# Reading a minibinder interface on a peptidase M15A domain

The surface covered here belongs to a peptidase M15A C-terminal domain-containing protein. It is built from strands flanked by loops and short helices, and it mixes polar and charged groups with exposed nonpolar side chains. A 65-residue minibinder lies across it, making most of its contacts through the second of its two helices.

Target sequence: MLTNFQLSPNFSYREATYSVAAINNKIDNSPSPVQLKNMEFTASKMEEVRKLLDNRPILVTSWFRSVVLNKAIGGAMKSQHAQGQAVDFKCPGYGNIRRICEVLMANKETLQYDQLILEPAWVHISFIAEGTPRLNELTYLGPGQYANNI

Starting binder: DREELLDALKEDLEELMDLVQEYKKLVKKADNSKGGKKKKKALIKEMFQIEDSIAQIIFMLEEMQ

In silico complex, binder last:
């Protein structure tokens, strides 16, 4: 069943759950109620990100990845994507991924992300609804390798 | 806005081509160790994410018609 509705004004369920890998591997990438709640919270935070990026369209490259999907593509066992908490994105109308990270880091006290990671071709950002966010800033260097700065 | 999307699409295609070249290098090395297999898997994962980006851009272009 193809389900679509808005998680927030500018972010849809479809873009959060769409995955070529899931389709190709015949994996159901539907979130549980708890995971969907996380996705809705994360969508509200992504609206704040969108505002910081001058309301330019955000291109989501990955968001929700079910545990099965995440394992199939070699994702980290405790990935926040599997909880609906993380979004990989770019915003070419605003600027490159390093510039995006700079803007978001400049606003980290308001934005309160858990992780912000500069990846090769996208930005990875995560949010937690409960607890104290880590405010971690990382740079991807390769599988399982990160620098503790951007 | 349409030109911004087309520019983003071109960038994705160039990135995908770069990933293909990286993958070909790994295949030529024939490194079948755990480390070599991990690198190939990571590149395939990156290719899937670029495909998802391409699909989103094309969907946006379609909706502008």
């Amino acid at each position: 069943m193809l389900t679509n509705f808005q998680l927030s004004p500018n972010f849809s369920y479809r873009e959060a759950t769409y995955s070529v890998a899931a389709i190709n591997n015949k994996i159901d990438n539907s979130p549980s109620p708890v995971q969907l709640k996380n996705m809705e919270f994360t969508a509200s935070k992504m609206e704040e990100v969108r505002k910081l990026l001058d309301n330019r369209p955000i291109l989501v490259t990955s968001w929700f990845r079910s545990v099965v999907l995440n394992k199939a593509i070699g994702g980290a066992m405790k990935s926040q994507h599997a909880q609906g908490q993380a979004v990989d994105f770019k915003c070419p109308g605003y600027g490159n991924i390093r510039r995006i990270c700079e803007v978001l880091m400049a606003n980290k006290e308001t934005l309160q992300y858990d992780q912000l990671i500069l990846e090769p071709a996208w930005v990875h950002i995560s949010f937690i609804a409960e607890g104290t966010p880590r405010l971690n800033e990382l740079t991807y260097l390769g599988p399982g390798q990160y620098a503790n700065n951007i | 806005d349409r030109e911004e999307l087309l520019d983003a699409l071109k960038e994705d295609l160039e990135e995908l081509m770069d990933l293909v070249q990286e993958y070909k290098k790994l295949v030529k090395k024939a490194d079948n160790s755990k480390g070599g297999k991990k690198k190939k898997k990571a590149l395939i994962k990156e290719m899937f994410q670029i495909e998802d980006s391409i699909a989103q851009i094309i969907f946006m272009l379609e909706e502008m018609q």

Every structure and binding outcome here is a model's prediction, not a measurement. Mutations are always in the binder. Each variant is built on, and compared with, the incumbent, the best design up to that point.

## Q49S

Q49S comes out far behind in the prediction. Binder Q49, on helix 2, hydrogen-bonds to target T61 and D88 and rests against S62 and W122. With serine, the model cannot place the binder reliably. Serine is polar too, but probably too short to span these partners.

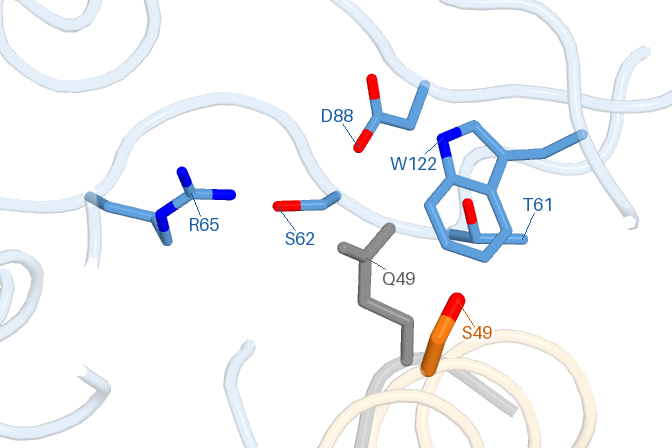
Q49S near target T61, S62, D88 and W122, with the old side chain gray, the new one orange and target residues blue. Here and below, any dashes link polar atoms that lie close in one sampled model; the text goes by what most predictions agree on, which may be fewer bonds.

## E15R + E51I + D52N

This variant comes out ahead in the prediction and becomes the incumbent. On helix 1, R15 only grazes target P120 and A121, where glutamate lay against A121. On helix 2, I51 gives target V20 a nonpolar neighbor. N52 keeps the hydrogen bond to the target's V20 backbone, adds one to the T61 backbone and meets Y18. An amide can donate hydrogen bonds as well as accept them, which may help, though no mutation is tested alone.

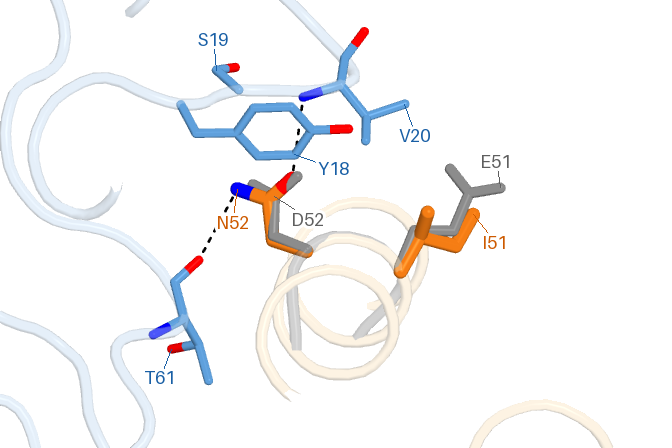
D52N and E51I beside target Y18, V20 and T61.

## K45N + Q49N + N52Q + Q56N

The prediction puts this combination behind. N45 removes a positive charge near target R65 and bonds to the I73 backbone. Q52 and N56 each change backbone partners, while the shorter N49 loses its hydrogen bonds to target T61 and D88. Contacts with target P92, W122 and P143 also lapse elsewhere. Amides of different lengths seem not to be interchangeable here.

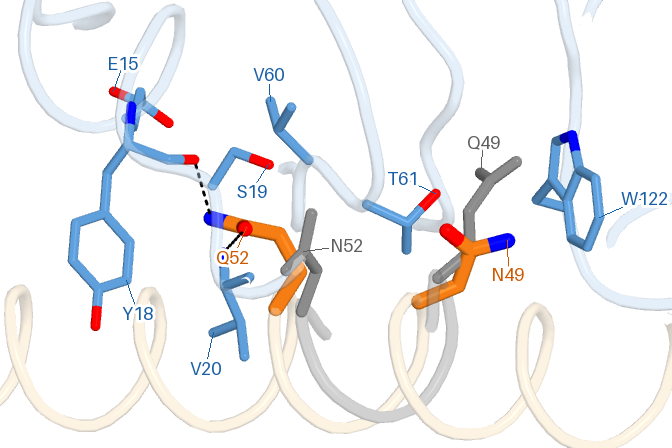
N52Q and Q49N with target Y18, V20, T61 and W122.

## E4R + K38I + E46D + S53N

These mutations fall far behind, with no dependable predicted complex. In the incumbent, E4 on helix 1 forms a salt bridge with target R56, while K38, E46 and S53 meet target P143, W122 and K90, respectively. Arginine facing arginine could repel, but any of the changes might be responsible.

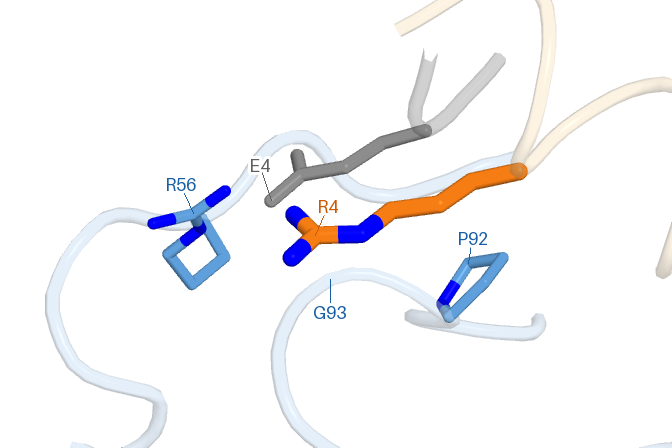
E4R near target R56, P92 and G93.

## K38M + E46R + F48Y + Q49H

The predicted result is about level, so the incumbent stays. M38 and Y48 keep their predecessors' contacts, and R46 reaches target P120 as well as W122. H49 gives up the hydrogen bond to target T61 but retains the one to D88 and still lies against S62 and W122. A polar ring may therefore do much of glutamine's job.

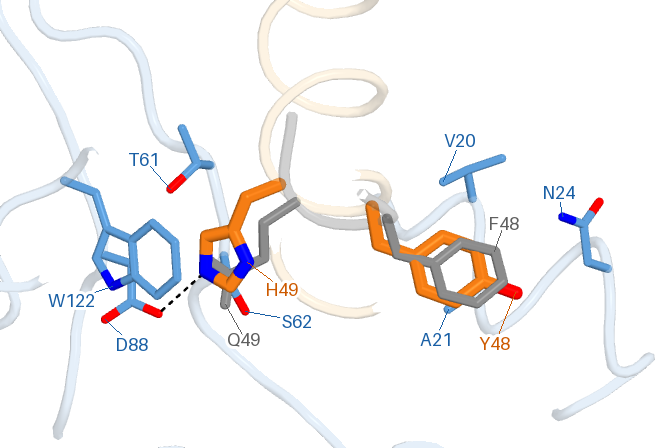
Q49H and F48Y among target V20, A21, T61, D88 and W122.

## A8Y + E46K + I50Y + S53A

This set comes out behind in the prediction. Y8 extends from target P92 to bond with the G93 backbone, Y50 settles against A121 and W122, and K46 stays on W122. A53, lacking a hydroxyl, loses the hydrogen bond to target K90. That loss may outweigh the added aromatic contact.

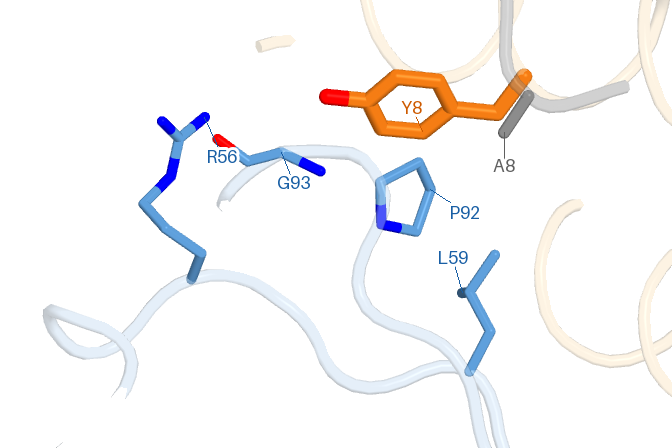
A8Y beside target P92 and G93.

## E4I + K38L + K45D + Q49N

The variant trails the incumbent in the prediction. I4 trades the salt bridge with target R56 for contact with G93, and L38 remains on P143. D45 removes the like-charge pairing with target R65 without forming a salt bridge. N49 bonds to target T61 but again misses D88, a plausible cost of its shorter reach.

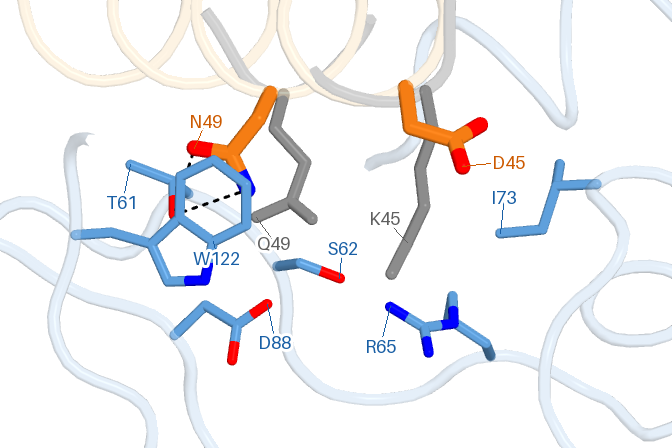
Q49N and K45D near target T61, R65, I73 and D88.

## K39I + E46Q + A55S

Here the prediction drops far behind and leaves the binder's placement uncertain. The original residues brush target P143 and rest on W122 and Y18, respectively. The mutations look mild, and those contacts do not explain so large a fall.

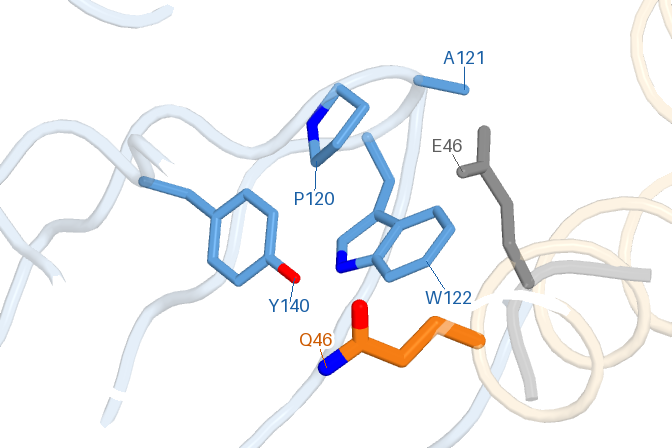
E46Q near target A121 and W122, overlaid on the incumbent's pose.

## D12S + E46R + I57T

This trio lands far behind, without a trustworthy predicted pose. D12S removes the helix 1 carboxylate that pairs with target K90, and I57T puts a smaller, polar group where isoleucine covered target L59. Both are likelier causes than R46, which appeared earlier in a level variant.

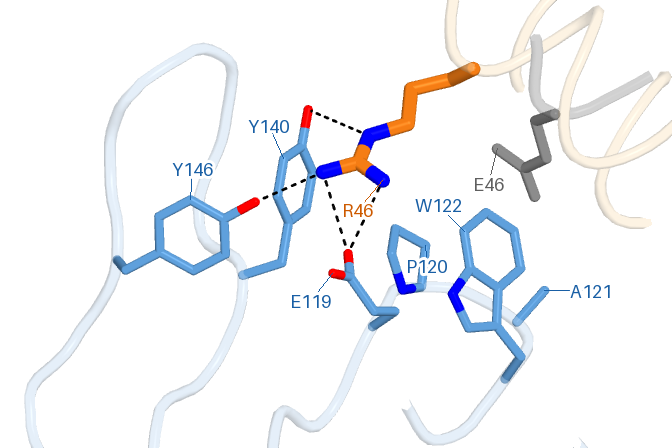
E46R near target P120, A121 and W122.

## E46D + Q49T + S53A

The prediction places this variant far behind and finds no convincing arrangement. The mutations shorten the side chains that met target W122, T61, D88 and K90. Threonine may share serine's lack of reach at binder position 49, though its effect is not isolated.

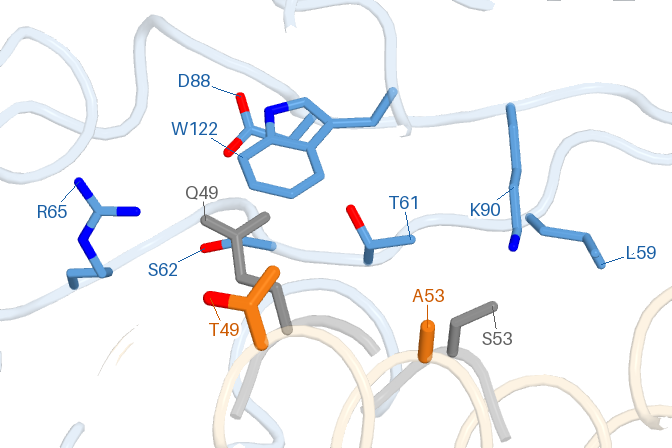
Q49T and S53A with target T61, D88, K90 and W122.

## K39H + N52Q + I57F

These changes come out far behind in the prediction. H39, like lysine, hardly meets target P143. Q52 shifts a backbone hydrogen bond from target T61 to Y18, and F57 spreads from L59 onto P92. Unchanged binder Q49 loses its hold on target T61 and S62, suggesting that the larger side chains disturb the helix's seating.

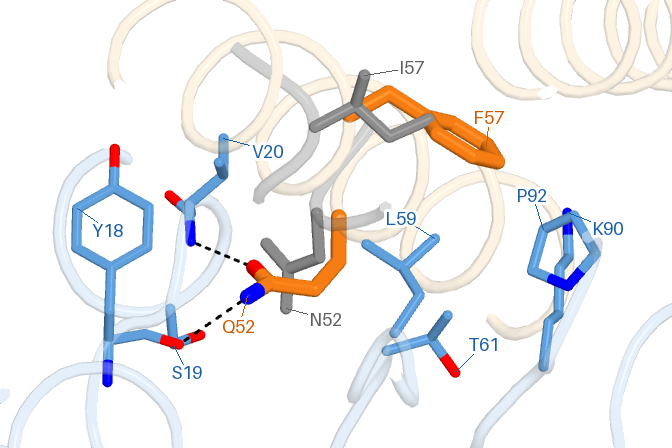
N52Q and I57F with target Y18, V20, L59, T61 and P92.

## R15F + K39F + S53A + Q56R

This variant finishes far behind, and the model settles on no reliable complex. The phenylalanines replace residues at the fringe of the interface. S53A removes the hydroxyl that bonds to target K90, and Q56R replaces an amide bonded to the backbone of target E15. Either polar change could matter.

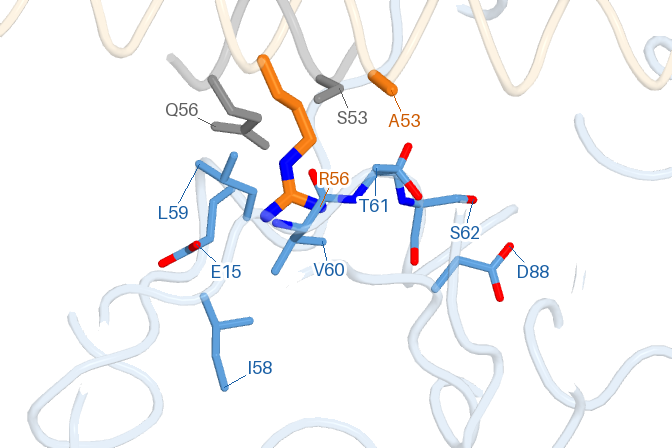
Q56R and S53A near target E15, L59 and T61, overlaid on the incumbent's pose.

## E4D

E4D is roughly even in the prediction and is not carried forward. The shorter acid loses the salt bridge with target R56 and touches G93, while binder Q49 and S53 gain contact with target T61. The salt bridge appears dispensable.

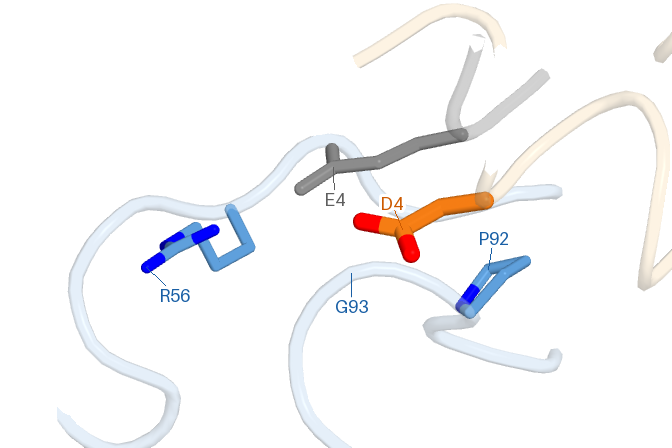
E4D near target R56 and G93.

## F48E

F48E comes out ahead in the prediction and joins the incumbent. Glutamate lies against target V20 and A21, just as phenylalanine did, so the contacts leave the gain unexplained. These small nonpolar partners evidently do not demand an aromatic ring.

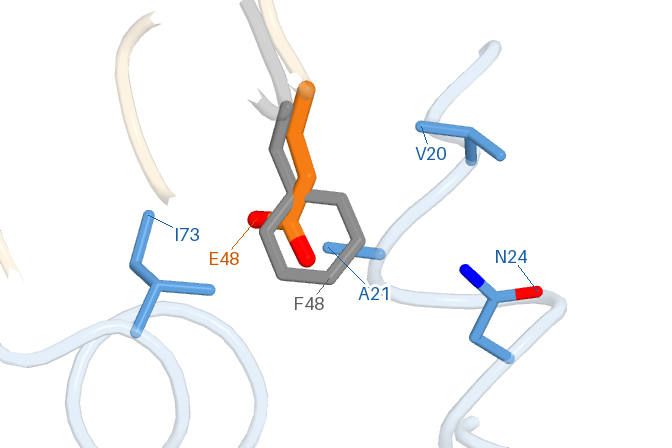
F48E beside target V20 and A21.

## E46D + A55D + F59Y

In the prediction, this combination ends up far behind. D46 still meets target W122 and D55 meets Y18, while Y59 keeps R14 but leaves Y18. Binder M60 loses target L59, and binder E63 loses its salt bridge with target R14. A carboxylate against the Y18 ring may unsettle this end of the helix.

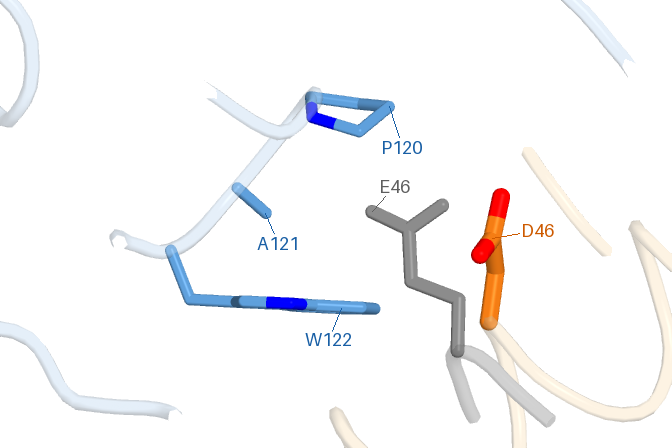
E46D near target A121 and W122.

## A8V + A42E + I57A

The prediction leaves this variant behind the incumbent. V8 makes firmer contact with target L59 and P92, and E42 hydrogen-bonds to Y140. A57, however, scarcely reaches target L59. Losing isoleucine's nonpolar cover may cost more than the additions return.

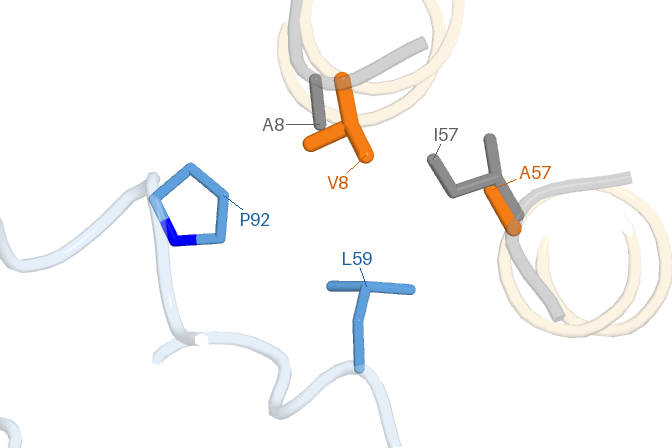
A8V and I57A beside target L59 and P92.

## Q49I

Q49I comes out behind in the prediction. Isoleucine keeps contact with target W122 but cannot hydrogen-bond to T61 or D88. Binder N52 also stops resting against target Y18 and T61, despite small gains elsewhere. Together with Q49S, this suggests that the position needs both reach and polarity.

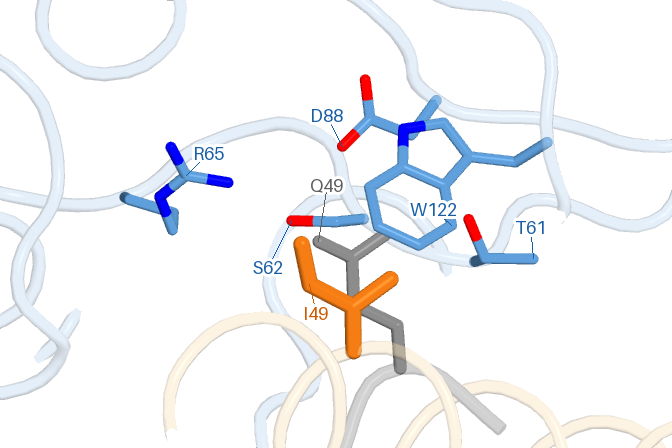
Q49I among target T61, S62, D88 and W122.

## E4I + K41R + E46H + A55V

This variant moves ahead in the prediction and becomes the incumbent. I4 keeps target G93 while giving up the R56 salt bridge, and R41 remains peripheral, near I73 and G74. H46 lays a ring against target A121 and W122. V55 offers target Y18 more nonpolar surface, although binder F59 loses contact with that ring. Better packing is plausible, but the credit cannot be divided.

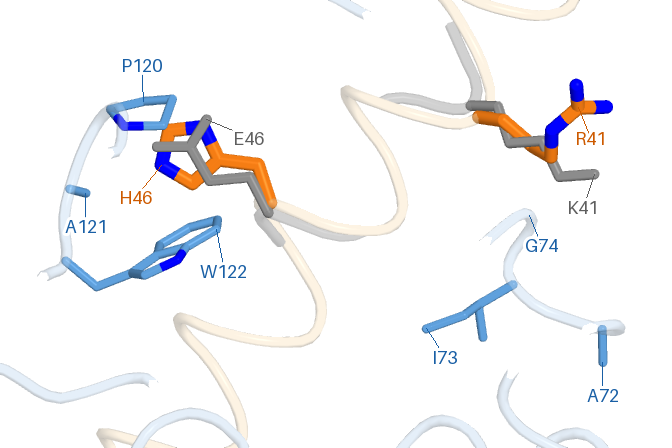
E46H and K41R with target I73, G74, A121 and W122.

## The resulting design

That variant is the best overall and is far ahead of the start in the prediction. It carries E4I + E15R + K41R + E46H + F48E + E51I + D52N + A55V.

Final binder: DREILLDALKEDLERLMDLVQEYKKLVKKADNSKGGKKKKRALIKHMEQIINSIVQIIFMLEEMQ

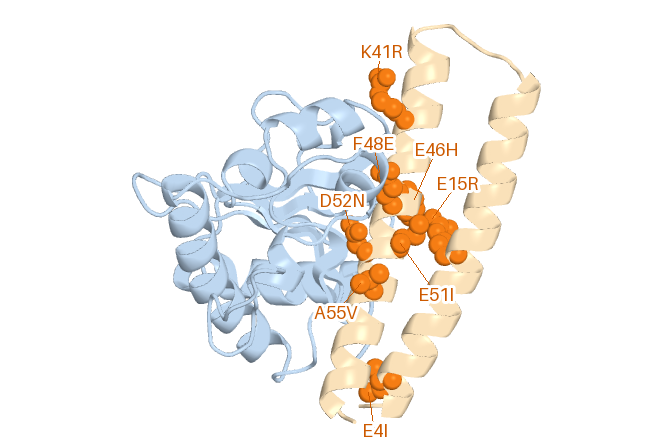
The final complex, with the target pale blue, the binder pale orange and side chains that differ from the start as orange spheres.

## What this target wants

The predictions favor a polar center on binder helix 2. The clearest requirement is at position 49: glutamine, or possibly histidine, able to reach target D88 while lying against W122. They also favor keeping N52 for the target's V20 and T61 backbone, and S53 and D12 for target K90, though these were only changed in combinations.

Around that center, the modelled interface favors medium-sized nonpolar side chains: binder I51 on target V20, V55 on Y18 and I57 on L59. Histidine fits at binder position 46, glutamate beats phenylalanine at 48, and position 4 needs no salt bridge.

The predictions argue against short or purely nonpolar residues at 49 and, less directly, against aspartate at 46 or 55, glutamine at 52, and replacing S53 or I57. Extra peripheral contacts do not appear to make up for a weakened center.